A phenylalanine sits on a strand of glutaredoxin 1 (Grx1), amid a hydrophobic patch with charged residues around its rim. That patch is the target of the nanobody followed here. Every structure and outcome below comes from a computer model's assessment of the interface, and none has been confirmed by experiment.

The target sequence: MFTVIFGRPGCPYCVRAKELAERLKEQRDDFDFRYVDIHAEGITKADLEKTVGKPVETVPQIFVDEKHIGGCTDFEAYVKEHQLLQ

The starting nanobody: EVQLVESGGGLVQPGGSLRLSCAASGFTSSLPTLGWFRQAPGQEREFVALIKTVFRRTDYSDSARGRFTISRDNAKNTVYLQMNSLKPEDTGVYFCAASEIPLANRREEFDYWGQGTQVTVSS

Computed backbone of the complex, before any changes:
């Protein structure tokens, strides 16, 4: 299971999502993730929208195994629904 | 200015191997999707292999799967295509391609292209 979090500096929801992914990595051998700072990587809003497949207004934008899950709260709900933490 | 320069093409007998290289330079941003397309005379440019670095994924066409391996050396900004068990139908011009879109899959999503390197597989 590989998760990608697109985020930016100064984004509290990006920090919250990253911290959840860090907890998952610590507790699960089958979980890894990458946090992508879109400014540092030069990923434009347009590039991100093409990756997501629809207009993007906010960060974070989170993918699990190439599937777009949504933002931070969507990721938290996904983790709970699939019982990924104990 | 982003530039992609292919090398490693040539003439080889059926069953042989070639290693193509693509040196990428001139970036101001990351190139998260890189890959190889090929074009035989009189045909459209077709997908061969892609590497989606952000997502740690590689994709292959049906004809390439099991025979070709794409890899990337991030330290050198170089992408490779190891081609084994080559067949005459693999003959064509091989183009390196790059996209700033992390999940690019379609030819039109690639904005950067090399000049191409010729691969000829003939007995």
């Amino acid at each position: 299971m590989f998760t990608v979090i697109f985020g930016r500096p100064g984004c509290p929801y990006c920090v919250r999502a990253k911290e959840l992914a860090e907890r998952l990595k610590e507790q699960r051998d089958d979980f890894d993730f990458r946090y992508v700072d879109i400014h540092a990587e030069g990923i434009t809003k347009a590039d991100l929208e093409k990756t997501v497949g629809k207009p993007v207004e906010t960060v974070p934008q989170i993918f699990v195994d190439e599937k777009h899950i949504g933002g931070c709260t969507d990721f938290e709900a996904y983790v709970k629904e699939h019982q990924l933490l104990q | 200015e982003v530039q992609l320069v292919e090398s490693g093409g040539g003439l080889v007998q059926p069953g042989g191997s070639l290693r193509l290289s693509c040196a990428a330079s001139g970036f101001t941003s990351s190139l998260p999707t890189l890959g190889w397309f090929r074009q035989a005379p009189g045909q459209e440019r077709e997908f061969v292999a892609l590497i989606k670095t952000v997502f740690r994924r590689t994709d292959y066409s049906d004809s390439a799967r099991g025979r070709f391996t794409i890899s990337r050396d991030n330290a050198k900004n170089t992408v490779y295509l190891q081609m084994n068990s080559l067949k005459p139908e693999d003959t064509g011009v091989y183009f390196c391609a790059a996209s700033e879109i992390p999940l690019a899959n379609r030819r039109e999503e690639f904005d950067y292209w090399g000049q191409g390197t010729q691969v000829t597989v003939s007995s």

Numbering runs sequentially along each chain, without an antibody scheme. The phenylalanine is the target's Phe6, and the starting binder meets it with Val54 and Phe55 from CDR2 and Pro102 from CDR3. At the rim, the binder's Lys52 and Arg56 form salt bridges with the target's Glu66 and Asp32, respectively. Each variant is made from, and compared with, the parent sequence, meaning the best design so far.

What happens with S29N and R57Y? Computed binding goes down sharply. In CDR1, Ser29 only grazes the target's Gly42, whereas Asn29 and its neighbor Ser30 rest against target Glu41. Tyr57 lies against target Glu66 as the arginine did. A bulky ring may suit that acidic spot poorly, but the contacts do not explain so large a loss.

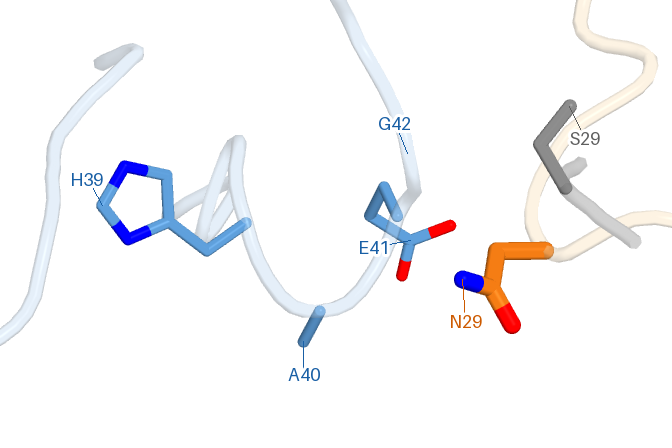
S29N near target Glu41 and Gly42, with the old side chain in gray, the new one in orange and target residues in blue. Throughout, dashed lines are the polar contacts of just the one model drawn; the text follows the consensus of the predictions, so the two can differ.

How does the binder fare with S30Y and R56W? Computed binding goes far down, and the model cannot place the nanobody reliably. In the parent sequence, Ser30 brushes target Glu41, while Arg56 lies on target Phe2 and pairs with Asp32. Tryptophan cannot form that salt bridge, though either new ring could be responsible.

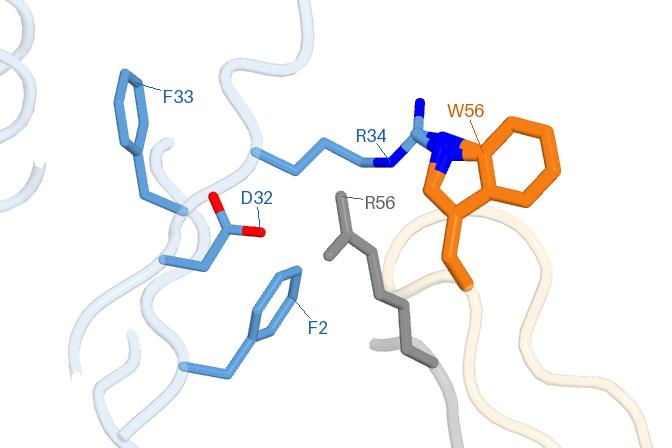
R56W beside target Phe2, Asp32 and Arg34.

What about S29K with K52D? Computed binding stays about level, and the parent sequence is kept. Asp52 gives up the salt bridge to target Glu66, and the binder's Val54 and Leu103 lose some packing. Meanwhile, Lys29 hydrogen bonds to the backbone of target Gly42, and Ser30 and Pro102 gain bonds to target Glu41 and Thr51. The gains and losses may cancel.

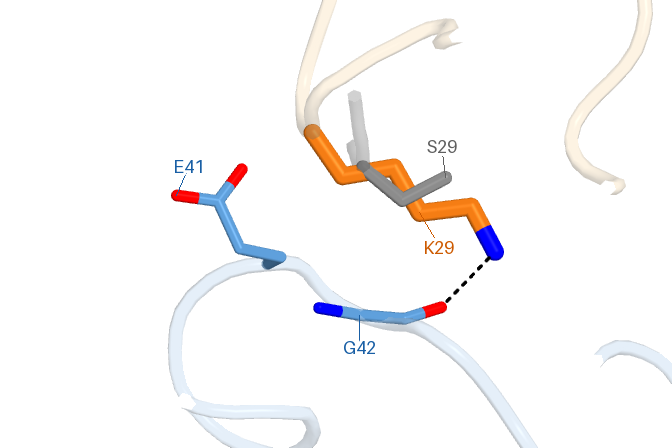
S29K beside target Glu41 and Gly42.

Where do F55I and R57K lead? Computed binding goes down steeply. Phe55 spans the target's Val4, Phe6, Thr51, Phe63 and Glu66, but the smaller Ile55 reaches only Phe2 and Val4. The binder shifts, Val54 loses its hydrophobic contacts, and residue 57 moves from target Glu66 to Phe2. A branched side chain probably cannot fill the ring's place, although the changes are not tested separately.

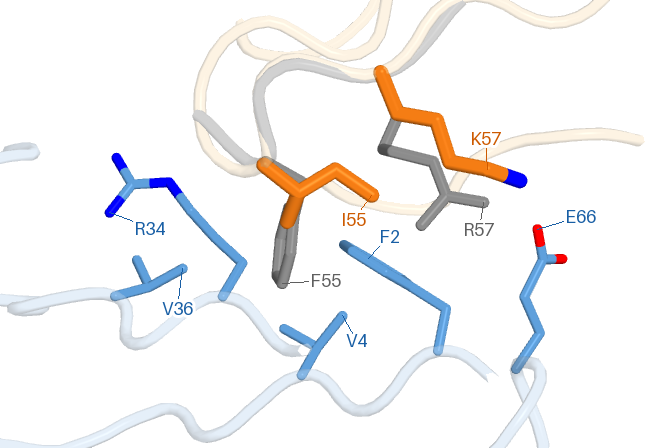
F55I and R57K near target Phe2, Val4 and Glu66, with the old binder laid onto the new pose.

In CDR3, what do I101F and P102S do? Computed binding goes down. Phe101 rests on target Lys50 just as isoleucine did, while Ser102 trades proline's contact with target Phe6 for a hydrogen bond to Thr51. The binder's Leu31 gains some packing, but Val54 and Leu103 lose some. The new bond may be poor compensation for proline's stiff, nonpolar ring.

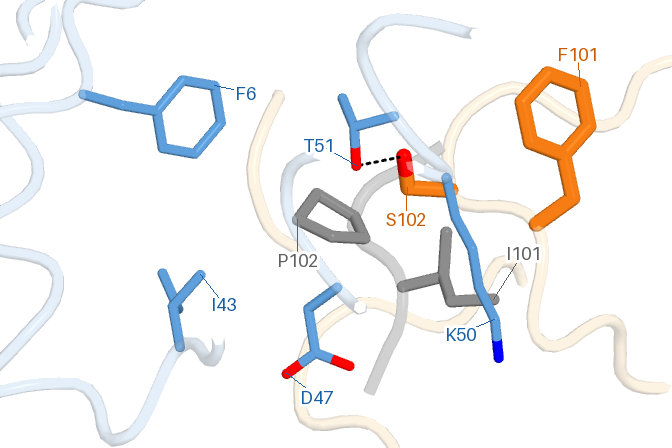
I101F and P102S among target Phe6, Lys50 and Thr51.

What is the effect of V54I alone? Computed binding goes up, and this variant becomes the parent sequence. Isoleucine keeps valine's contacts with target Val4 and Phe6 and extends to Val36. Its extra carbon appears to cover more of the hydrophobic sheet. Elsewhere, the binder's Ser30 gains a hydrogen bond to target Glu41.

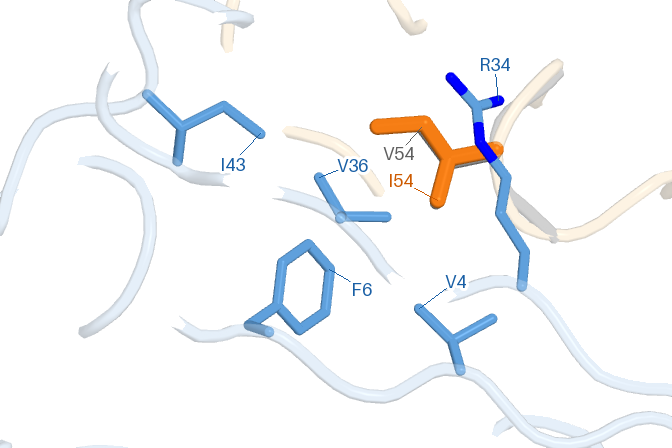
V54I against target Val4, Phe6 and Val36.

How do F55R and R57Q compare? Computed binding goes down a long way, with no dependable pose to inspect. Arg55 puts a charge where phenylalanine met the target's Val4, Phe6 and Phe63, and Gln57 removes one beside target Glu66. The first looks the costlier on chemical grounds, but this pair cannot settle it.

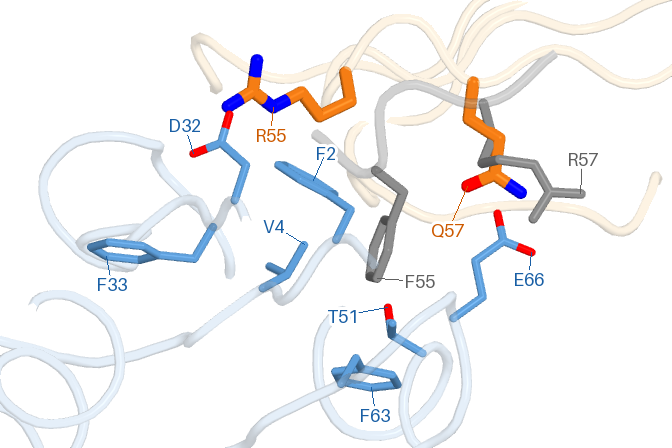
F55R and R57Q laid onto the earlier design's pose, near target Val4, Phe63 and Glu66.

Back at position 54, what does I54D do? It sends computed binding far down. Asp54 still touches target Val36 and forms a salt bridge with Arg34, but it leaves Val4 and Phe6 and sits near the negative charge of Glu41. Lost hydrophobic contact and repulsion together seem to outweigh the new ion pair.

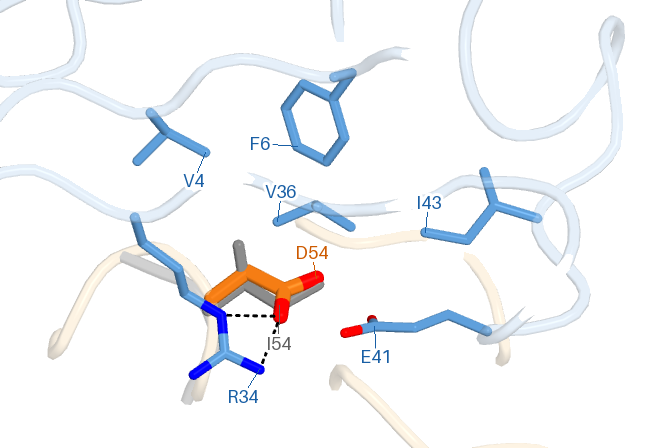
I54D among target Arg34, Val36 and Glu41.

And F55Y, which adds just a hydroxyl group? Computed binding goes down heavily, and the model finds no convincing placement for the binder. This time the loss belongs to position 55 alone. The phenylalanine's site among target Val4, Phe6 and Phe63 plausibly offers a hydroxyl too little room or no bonding partner.

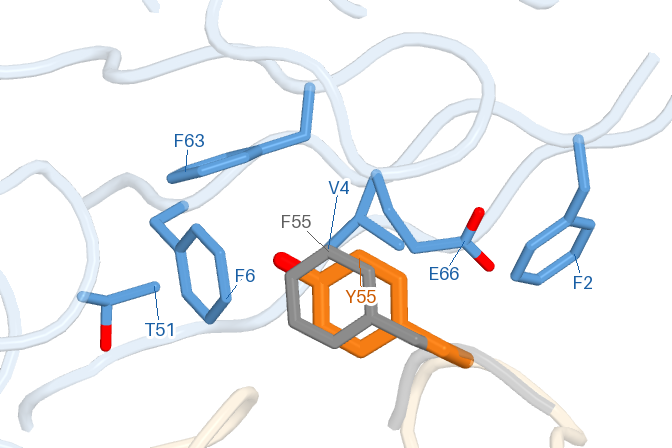
F55Y with target Val4, Phe6, Thr51 and Phe63.

What comes of pairing R56E with L103R? Computed binding goes down. Glu56 stays on target Phe2 and switches salt bridge partners from Asp32 to Arg34. Arg103 pairs with target Glu66 and bonds to the backbone of Thr51, but lacks leucine's contact with Phe63. These polar links may be worth less than the interactions they displace.

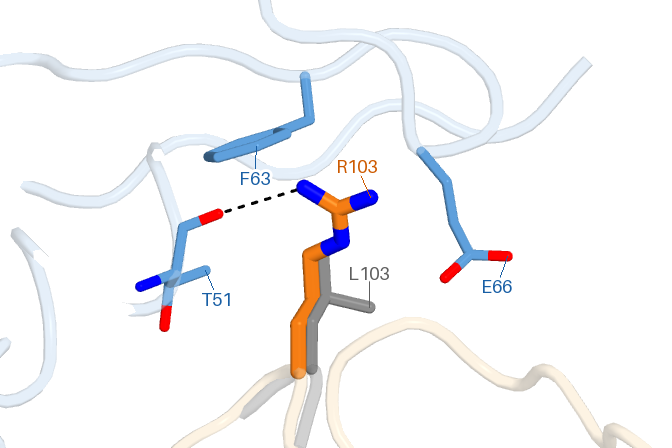
L103R beside target Thr51, Phe63 and Glu66.

What if R56G removes that side chain altogether? Down goes computed binding. Glycine makes no lasting contact, so the packing on target Phe2 and the salt bridge to Asp32 both disappear. Arginine probably suits this spot because it offers a long stem to the ring and a positive tip to the acid.

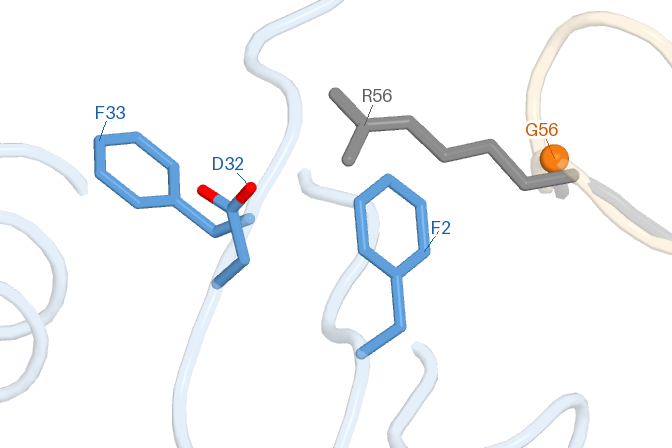
R56G near target Phe2 and Asp32.

How about S30R with E100Y? Computed binding is essentially unchanged, so neither change is kept. Arg30 loses serine's hydrogen bond to target Glu41. Tyr100 removes a negative charge from beside target Asp47 but only skims the surface. Any relief may be offset elsewhere, as the binder's Lys52 and Leu103 lose their hold on target Glu66 and Phe63, respectively.

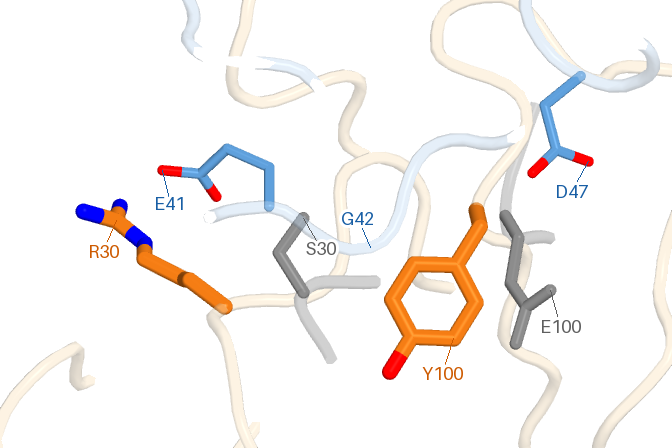
S30R and E100Y near target Glu41, Gly42 and Asp47.

What follows from R57S and E100R? Computed binding goes up, and both changes enter the parent sequence. Where Glu100 faced target Asp47 with a like charge, Arg100 lies against it and forms a salt bridge. Ser57 replaces arginine's packing on target Glu66 with a hydrogen bond. Turning repulsion into attraction is an appealing explanation, but the serine may contribute too.

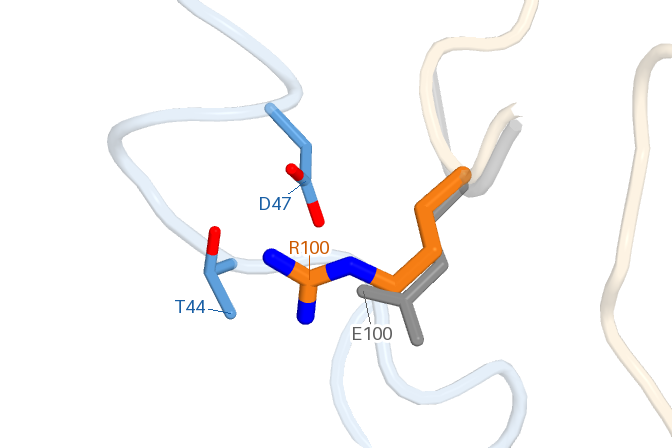
E100R beside target Thr44 and Asp47.

What happens when I54V is combined with I101N? Computed binding goes down by a wide margin. Val54 now touches only target Val4, letting go of Phe6 and Val36. Asn101 stays on target Lys50 and adds hydrogen bonds to its backbone and to Thr51. Undoing the earlier gain at position 54 probably explains part of the drop, and a polar residue at 101 may add to it.

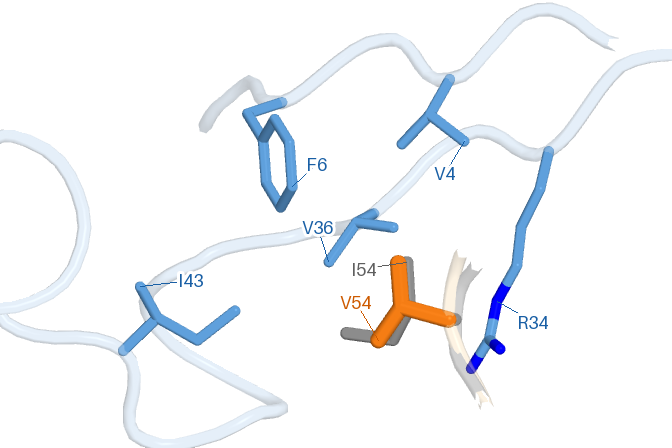
I54V with target Val4, Phe6 and Val36.

How does a variant with I101Q and E109Y do? Its computed binding goes down. Gln101 keeps the contact with target Lys50 and also reaches Asp47, but the neighboring binder residue Pro102 comes away from target Thr51. Glu109 lightly touched target Lys50, while Tyr109 has no consistent partner. The cost could lie in a less hydrophobic residue 101 or in losing a weak attraction to the lysine.

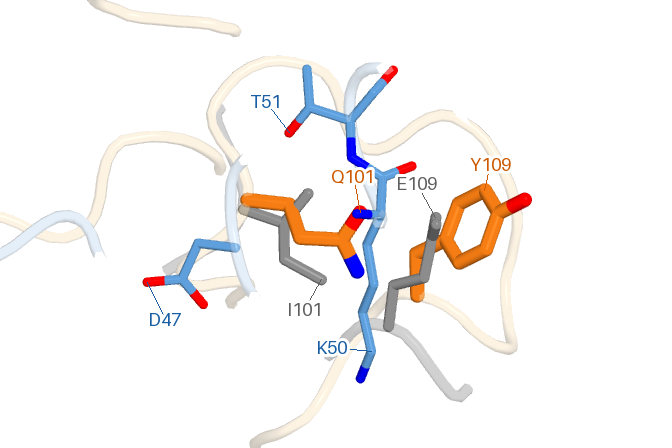
I101Q and E109Y near target Asp47, Lys50 and Thr51.

What do K52N and I101W bring? Computed binding goes sharply down. Asn52 loses the salt bridge to target Glu66. Trp101 keeps isoleucine's contact with target Lys50 and adds hydrogen bonds there and at Thr51, yet the binder's Ile54 slips off target Val36. Since an earlier variant lost Lys52 without a net penalty, the bulky tryptophan may be disturbing the fit, though its effect is not isolated.

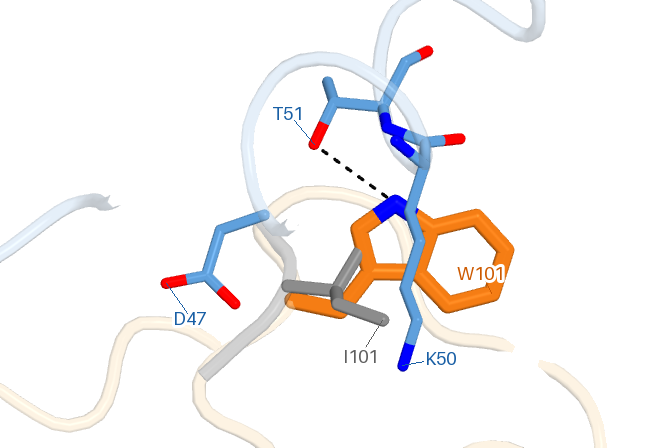
I101W beside target Asp47, Lys50 and Thr51.

Where do I54F and R100H leave the design? Computed binding holds roughly steady, and the parent sequence stands. Phe54 leaves target Val4 but spreads across Phe6, Arg34, Val36, Glu41 and Ile43, while CDR1 gains hydrogen bonds to Glu41. His100 loses the salt bridge to target Asp47. Broader packing may balance the missing ion pair.

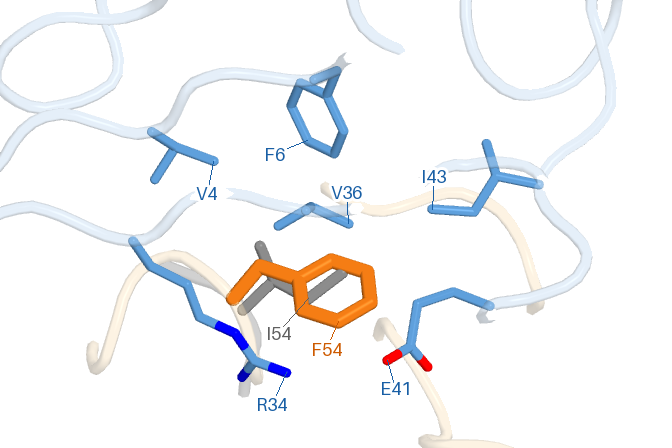
I54F among target Phe6, Arg34, Val36, Glu41 and Ile43.

What is the result of P32K with T53I? Computed binding goes up, and both changes are kept. The binder's Pro32 had no regular contact, whereas Lys32 lies along target Glu41 and Ile43, pairing with the glutamate's charge and bonding to its backbone. Ile53 makes a backbone hydrogen bond to target Arg34, which Thr53 only brushed in the parent sequence, and Ile101 gains contact with target Asp47. Lysine seems well matched to this acidic edge, but the credit belongs to the pair.

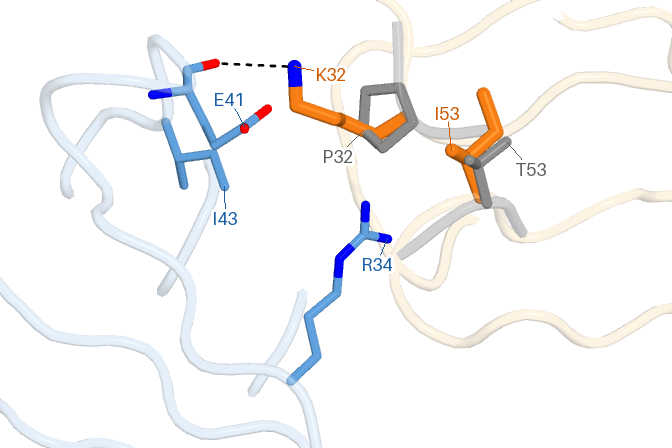
P32K and T53I with target Arg34, Glu41 and Ile43.

That variant is the best design overall. It carries P32K, T53I, V54I, R57S and E100R, its interface is confidently modelled, and its computed binding is far above that of the starting nanobody.

The final sequence: EVQLVESGGGLVQPGGSLRLSCAASGFTSSLKTLGWFRQAPGQEREFVALIKIIFRSTDYSDSARGRFTISRDNAKNTVYLQMNSLKPEDTGVYFCAASRIPLANRREEFDYWGQGTQVTVSS

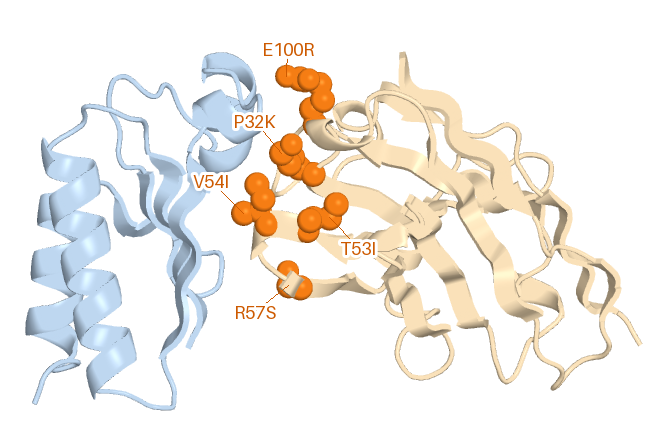
The final complex, with the target in pale blue, the binder in pale orange and side chains that differ from the start as orange spheres.

Against Grx1, the predictions favor a closely fitted hydrophobic center. Binder position 55 wants phenylalanine over the target's Val4, Phe6 and Phe63. Position 54 wants a nonpolar side chain long enough to reach target Val36, with isoleucine the best supported. In CDR3, Ile101, Pro102 and Leu103 extend the packing across target Lys50, Thr51, Phe6 and Phe63. Every variant replacing one of them lowers computed binding, though always alongside another change.

Around that center, the predictions favor side chains that complement the target's acids. Arg56 facing target Asp32 has support from a single change. Lys32 at target Glu41, Arg100 at target Asp47 and Ser57 at target Glu66 have support from paired changes, while Lys52 keeps its original bridge to Glu66 and the CDR2 backbone bonds to target Arg34. The things to avoid are an acid at 54, even a small polar addition at 55, and trading hydrophobic contact in the center for extra hydrogen bonds or salt bridges.